The surface this binder covers is built around two strands of the target, bordered by helices and loops that mix hydrophobic patches with charged side chains. The target is a glycosyltransferase family 2 protein from Hymenobacter, possibly just one domain of it, and the binder is a 73-residue minibinder.

Target sequence: MSPRVSVLVPVYNVEAYIQETLRSLLNQTYQDFEIVVVNDRSTDQTAERIAELNDPRIHLYTNEVNLGRAGTDNYGMTLVRGELVAKMDGDDLCHPERLAKQVAFLDAHPEVDIVGSWVQCFGPGRCCLSTLPTPTIPGP

Starting binder: QFKKEYVFDDENVDIKFPPQFIIPKKKKKIKKIAFIPLENDEEGEGPYRMSPKSKAFKKALKEIKNKFKNFLQ

Structure prediction before any mutation:
């Protein structure tokens, strides 16, 4: 039975981040999804770090040649089984309710084709999963 | 229902582009793109609504269209 959502995760040399990234997806409150990781022939330990998680929802594919980000995304789209595709960089973090809230929104608004949510970044390789960045704006 | 509408000041917003999206697997003409907050409970009053005319919103749409175009070709 195909999952409702495929999370497409293109990766290249993200050994330092990929486990946190994937754990943030595995901790989602929404359950009807697969994770399709497409490795663009990383030269570090990215593939090994992914394999260490050993979770049945994670499906790892490796490009036959280095395709770059766009080529990796395009290849990944041929591999996904879900009717909805959640895009996820290999060095981002996902809010635990991202998929639940985004899918519920699409279900409630059939006229909407694409739903997005902002992320806030906190230093190297880390972003706030769920909110806009804390701005340095004057108070109201 | 919602009371506040903020005009985003692009110089004061540190947003990673592109945002985190769900897109349809099937190729189709994209007519409407929506942005939702993920923390809009009692902690977040859900006050941040990006104006369609803001620079940040227009930049996000342009980047989505570019990525979607490459993705669908």
């Amino acid at each position: 039975m195909s999952p409702r959502v495929s999370v497409l995760v293109p990766v290249y040399n993200v050994e330092a981040y990929i486990q946190e990234t994937l754990r943030s997806l595995l901790n989602q409150t929404y359950q009807d999804f697969e994770i399709v990781v497409v490795n663009d022939r990383s030269t570090d330990q990215t593939a090994e770090r992914i394999a260490e998680l050993n979770d049945p929802r994670i499906h790892l594919y490796t490009n036959e040649v280095n395709l770059g980000r766009a080529g990796t995304d395009n290849y990944g789209m041929t591999l996904v089984r879900g009717e909805l595709v959640a895009k996820m960089d290999g060095d981002d973090l996902c809010h635990p309710e991202r998929l639940a809230k985004q899918v519920a929104f699409l279900d409630a608004h059939p006229e909407v084709d694409i739903v997005g949510s902002w992320v806030q970044c906190f230093g190297p390789g880390r972003c706030c999963l769920s909110t806009l960045p804390t701005p340095t704006i004057p108070g109201p | 229902q919602f009371k506040k509408e903020y005009v985003f000041d692009d110089e004061n917003v540190d947003i990673k582009f592109p945002p985190q999206f769900i897109i349809p697997k099937k190729k189709k003409k994209i007519k409407k793109i929506a942005f939702i907050p993920l923390e809009n409970d009692e902690e977040g009053e859900g006050p941040y609504r990006m104006s369609p005319k803001s620079k940040a919103f227009k930049k996000a749409l342009k980047e989505i269209k570019n990525k979607f175009k490459n993705f669908l070709q």

At the start, binder residues 20–23 and 32–36 form strands that hydrogen-bond to the target's backbone around Val85–Lys87 and Ile114–Ser117. Every structure and binding change here is a model's prediction, not an experimental observation. Each mutant is made from, and compared with, the best binder so far, called the template.

What does I22E do to the starting binder? It makes it far less likely to bind, by the model. Binder Ile22 nestles among target Leu84, Ala86, Gln102 and Leu106, whereas the glutamate mutant cannot be placed reliably on the target. Burying a charge in this largely hydrophobic pocket is probably too costly.

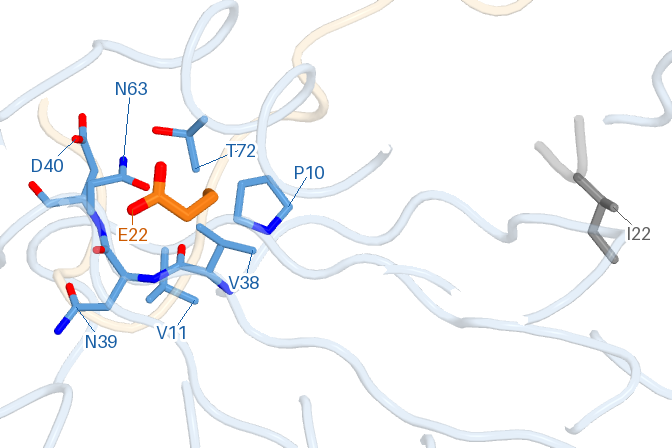
I22E, with the mutant laid onto the earlier pose, showing the old side chain in gray, the new one in orange and target residues including Pro10, Val38 and Asp40 in blue. Each close-up shows one of several predicted models, with close polar atoms joined by dashes; only those that persist from model to model count as bonds in the text.

How does K32N/P47Y fare? The pair is computed to be favorable and becomes the template. Binder Asn32 hydrogen-bonds to the backbone of target Glu111, a residue the lysine only leaned against. Binder Pro47 had no steady partner, but the larger tyrosine reaches target Phe105 and His109. Either substitution could account for the gain.

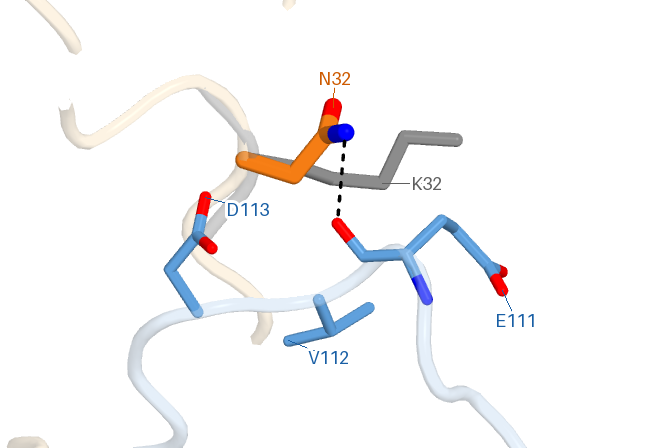
K32N beside target Glu111, Val112 and Asp113.

What follows from I30A/E42G? This mutant is less likely to bind, by the model. Binder Ile30 lies against target Asp113 and Ile114, while alanine reaches only the latter. Binder position 42 has no lasting contact in either form, so the cost may come from reduced packing, a floppier glycine loop, or both.

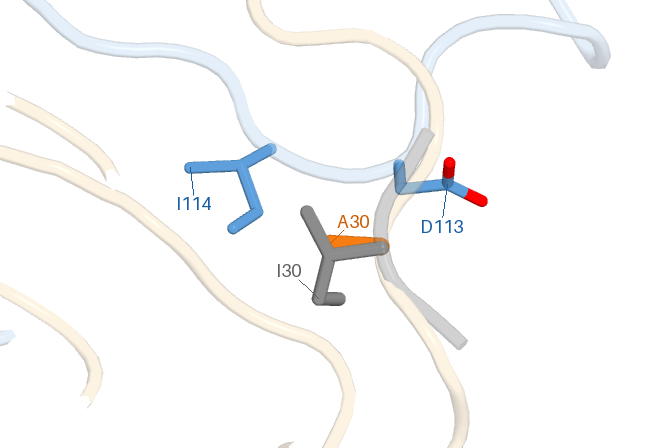
I30A with target Asp113 and Ile114.

What about two tyrosines, I23Y/F35Y? Together they are computed to be unfavorable. Binder Tyr23 keeps isoleucine's contacts with target Met77 and Ile114 and adds packing against Val85, while binder Tyr35 covers target Gly116 and Trp118 as phenylalanine did. Nearby, binder Lys25 loses its packing against target Val80 and Glu83, suggesting that a bulky ring at 23 disturbs the adjoining loop.

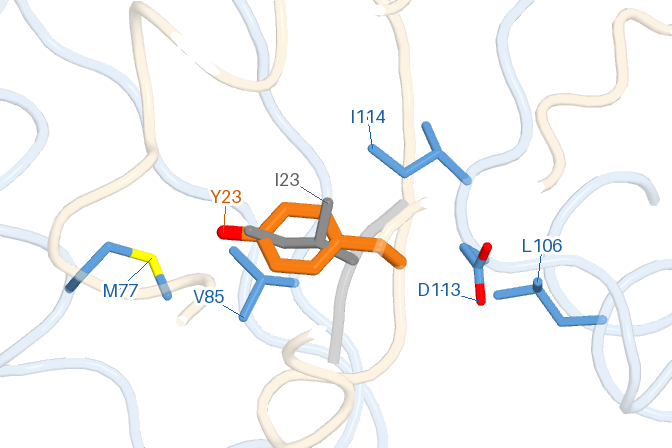
I23Y among target Met77, Val85 and Ile114.

How does I23L/K29E compare with the template? By the model it is more likely to bind, and both substitutions carry forward. Binder Leu23 packs against target Val85 in place of Met77, retaining Ile114 and the strand pairing. Binder residue 29 only grazes target Asp113 with either charge. Leucine's different branching may fit better, though its effect is not isolated.

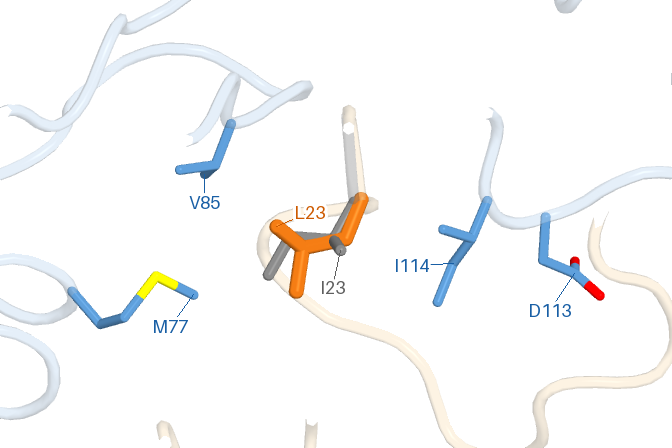
I23L among target Met77, Val85 and Ile114.

What is the effect of F21L/L38M? The computed effect is unfavorable. Binder Leu21 keeps the backbone hydrogen bonds but loses the ring's packing against target Lys87. Binder Met38 still lies among target His95, Arg98, Lys101 and Ser117, yet lacks leucine's backbone bonds to Lys101 and Ser130. Shape seems to matter here as well as hydrophobicity.

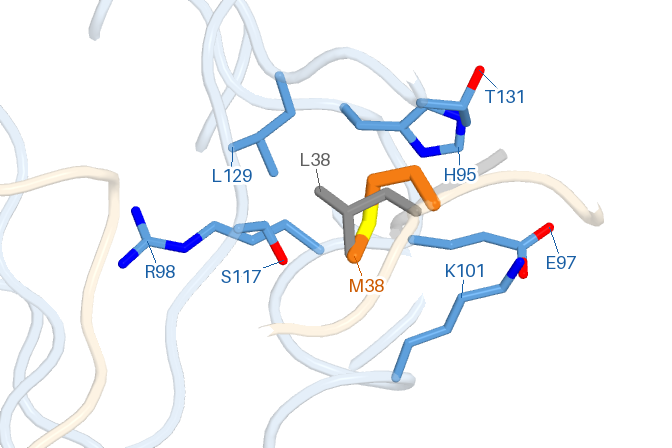
L38M near target His95, Arg98, Lys101 and Ser117.

Where does Q20E/P24M lead? It gives a design that is less likely to bind, by the model. Binder Gln20 hydrogen-bonds to target Asp92 and the backbone of Leu93; glutamate instead puts negative charge near target Asp89 and Asp92. The pose shifts, and binder Met24, replacing a proline at the fringe, pairs with target Val85. Repulsion may contribute to this slippage.

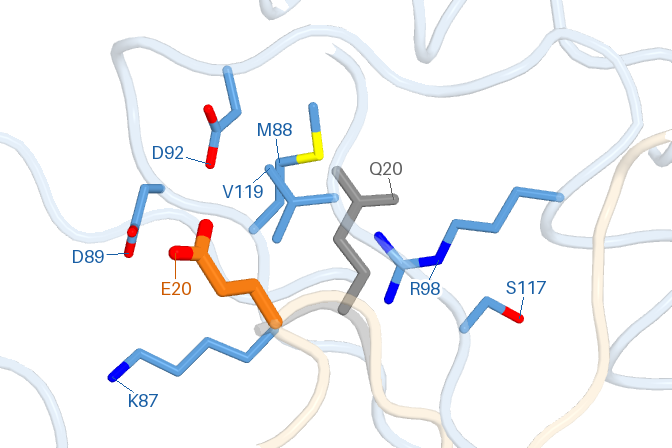
Q20E with target Asp89, Asp92 and Arg98.

What happens with the loop substitutions D14K/K69I? They are computed to be strongly unfavorable. Binder Asp14 and Lys69 make backbone hydrogen bonds to target Thr136 and Asn74, respectively, and neither replacement holds a steady contact. Because those bonds use the main chain, the new side chains presumably act by changing how the loops sit.

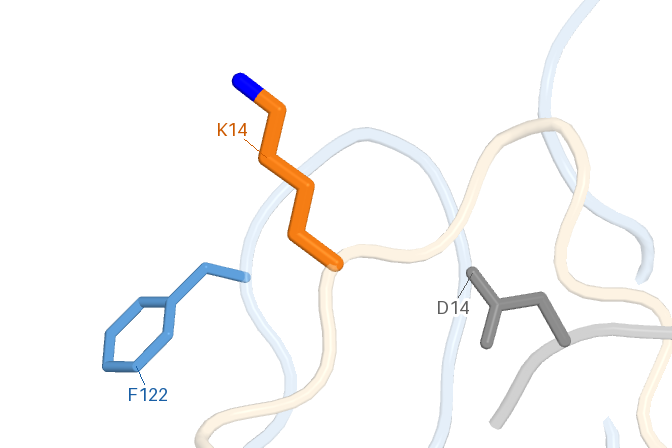
D14K, with the old binder laid onto the new pose and target Phe122 drawn.

How does the template respond to N32Q/F68T? It becomes less likely to bind, by the model. Binder Gln32 loses asparagine's hydrogen bond to the backbone of target Glu111. Binder Phe68 spans target Leu8, Asp73, Met77 and Lys87, of which the small threonine retains only Met77. Both losses are plausible causes.

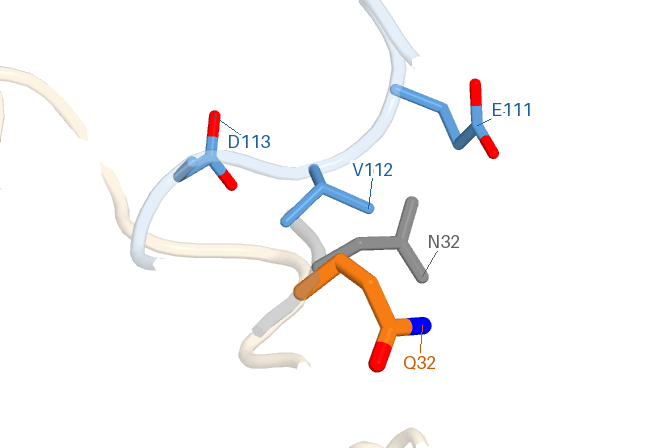
N32Q beside target Glu111, Val112 and Asp113.

What does L38A do on its own? It is computed to be unfavorable. Binder Leu38 fills a site lined by target His95, Arg98, Lys101, Ser117 and Ser130, which alanine merely brushes. Even charged side chains offer nonpolar surface along their stems, and a methyl group is probably too short to use it.

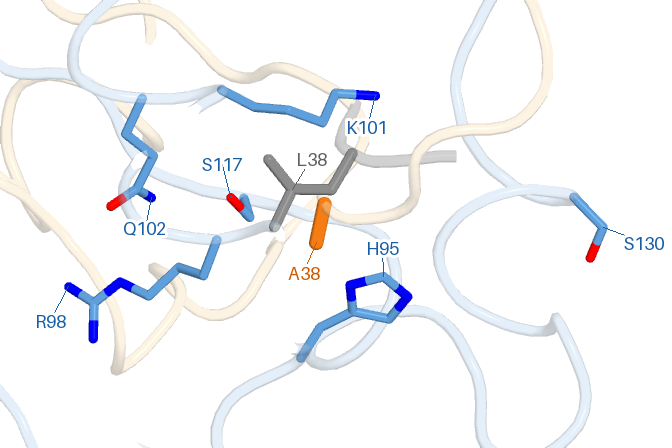
L38A near target His95, Arg98, Lys101 and Ser130.

What comes of F35Y/K67M? The mutant is more likely to bind, by the model, and takes over as the template. Binder Lys67 sat near the like charges of target Arg69 and Lys87; neutral methionine rests on target Asp73 and bonds through its backbone to Asn74. Binder Tyr35 keeps phenylalanine's partners. Relief of repulsion is a reasonable inference, although tyrosine may also contribute.

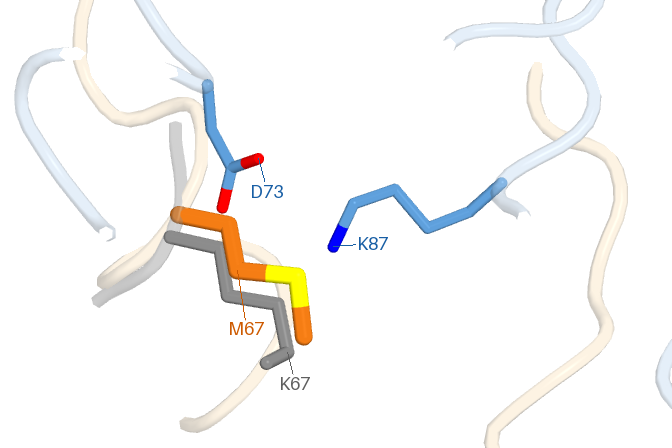
K67M with target Asp73 and Lys87.

How does P19G/F71S turn out? It is computed to be highly unfavorable. Binder Pro19 rests on target Trp118, and binder Phe71 on target Met77 and Thr78, while their replacements scarcely reach the surface. Two hydrophobic contacts thus go at once, and glycine may also loosen the approach to the binder's 20–23 strand.

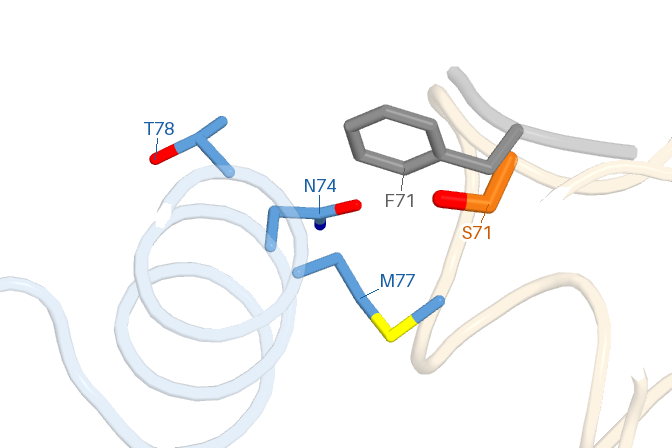
F71S beside target Asn74, Met77 and Thr78.

And Q20I/E29Y? By the model, this mutant is much less likely to bind. Binder Ile20 still packs against target Arg98 and Val119 but cannot make glutamine's side-chain hydrogen bonds to Asp92 and Leu93. Binder Tyr29, like the glutamate before it, hardly meets target Asp113, which makes the lost polar bonds the likelier explanation.

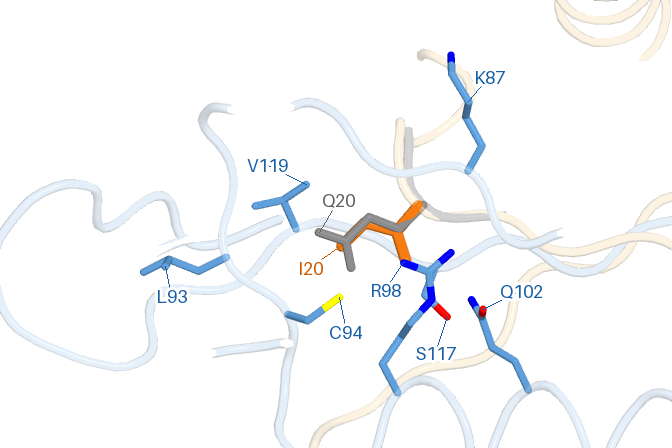
Q20I among target Leu93, Arg98, Gln102 and Val119.

What results from P18L/L23I? The computed change is strongly unfavorable. Binder Pro18 lies across target Gly116, Ser117 and Trp118, whereas leucine finds no stable partner. Returning binder position 23 to isoleucine preserves the backbone bond to target Val85 but gives up packing against it. The two costs cannot be separated here.

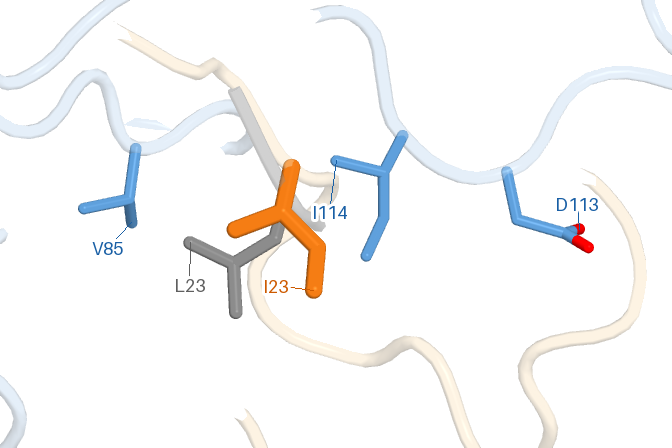
L23I with target Val85, Asp113 and Ile114.

Which way does Q20E/N70V go? The design becomes less likely to bind, by the model. Binder Glu20 now forms a salt bridge with target Arg98, but it sits near the like charge of Asp92 and loses the bonds to Asp92 and Leu93. Binder Val70 engages target Asn74 more closely than asparagine did. These gains apparently do not make up for glutamine's hydrogen-bond donor.

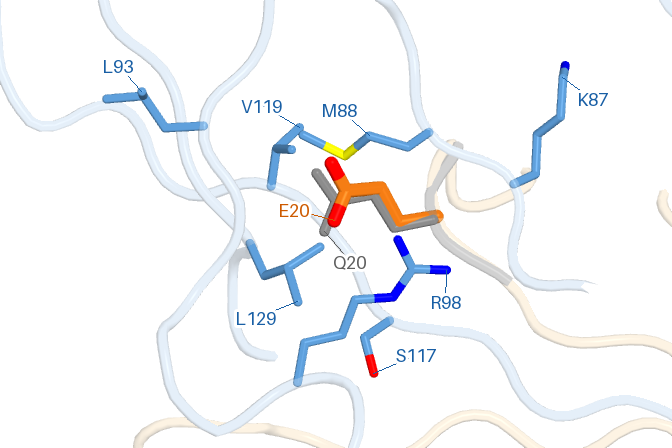
Q20E among target Leu93, Arg98, Ser117 and Val119.

What does P18E/Y35F bring? It is computed to be very unfavorable. Binder Glu18 gives up proline's packing across target Gly116–Trp118 and brings a negative charge near target Asp89. Binder Phe35 touches the same residues as tyrosine, so the contacts point toward position 18, as the earlier leucine there also suggests.

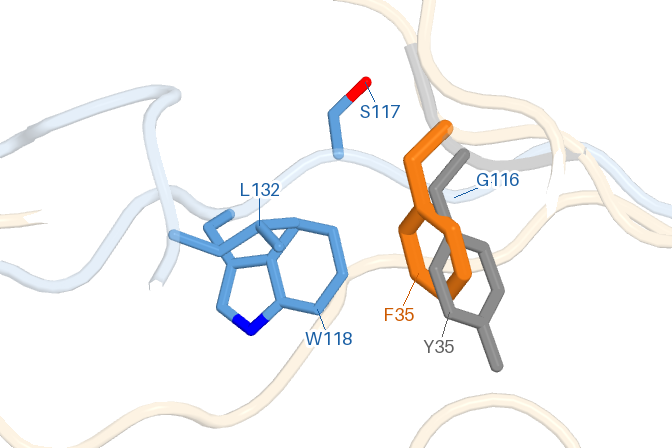
Y35F near target Gly116, Trp118 and Leu132.

How does the interface take F21Y/L23Y? The mutant is far less likely to bind, by the model. Binder Tyr21 packs against target Gly116 instead of Lys87, and binder Tyr23 adds target Met77. Strand pairing survives, but binder Asp14 and Ile15 lose contact with target Thr136 and Pro135. The local contacts do not explain so large a drop, though crowding is possible.

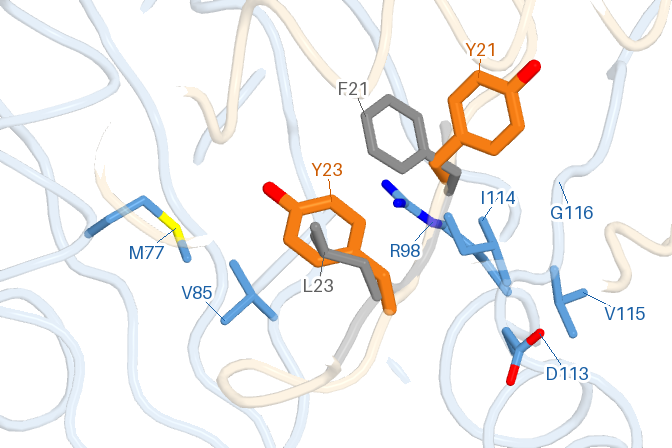
F21Y/L23Y with target Met77, Val85, Ile114 and Gly116.

What about Q20L alone? It is computed to be strongly unfavorable. Binder Leu20 packs against target Met88, Cys94, Arg98 and Val119 and keeps its backbone bonds, but the side-chain hydrogen bonds to target Asp92 and Leu93 disappear. This single substitution isolates glutamine's value and suggests that added hydrophobic contact cannot replace its amide.

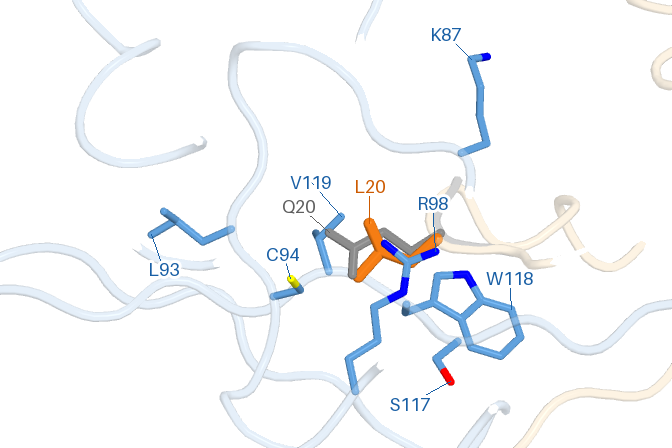
Q20L among target Leu93, Cys94, Arg98 and Val119.

What does K31R change? It makes the design more likely to bind, by the model, and is kept. Binder Lys31 offered only a backbone bond to target Asp113. Arginine retains it, adds a salt bridge to the same residue, lies against target Glu111 and hydrogen-bonds to the backbone of target Pro110. Its broad guanidinium group probably lets it serve several partners at once.

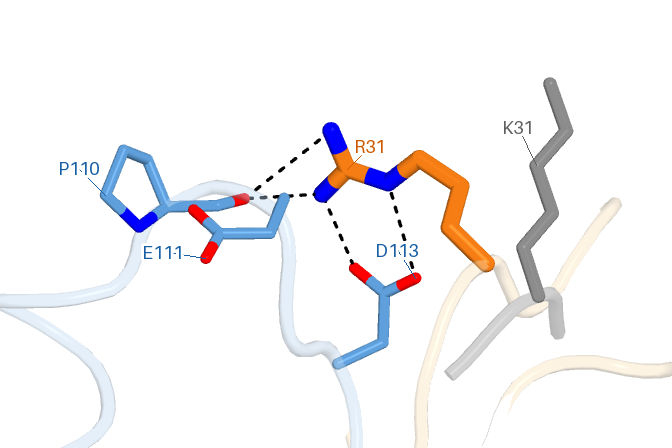
K31R beside target Pro110, Glu111 and Asp113.

This mutant is the best design overall. It carries I23L/K29E/K31R/K32N/F35Y/P47Y/K67M and, by the model, is far more likely to bind than the starting binder, with a confidently predicted interface.

Final binder: QFKKEYVFDDENVDIKFPPQFILPKKKKEIRNIAYIPLENDEEGEGYYRMSPKSKAFKKALKEIKNMFKNFLQ

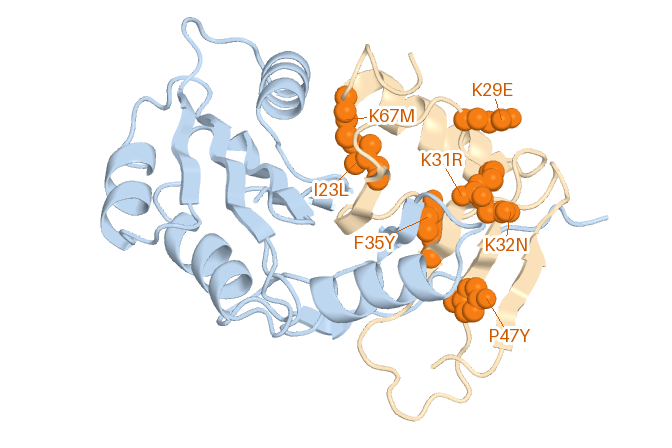
The whole final complex, with the target in pale blue, the binder in pale orange and side chains that differ from the start as orange spheres.

The predictions favor a binder that pairs strands 20–23 and 32–36 with the target's backbone and matches each side chain to its site. Single substitutions give the clearest guidance: glutamine at binder position 20 to hydrogen-bond with target Asp92 and Leu93, hydrophobic isoleucine at 22 for the pocket by target Leu84, arginine at 31 for target Asp113, and leucine at 38 for the site by target Arg98.

Paired substitutions suggest, less firmly, that the binder should have prolines at 18 and 19 against target Trp118, phenylalanines at 21, 68 and 71, leucine at 23, asparagine at 32, tyrosine at 47 and an uncharged residue such as methionine at 67. The predictions argue against burying a charge at 22, placing acids near target Asp89 and Asp92, making position 20 hydrophobic, putting tyrosine at 23, and trimming the loop side chains that rest on the target.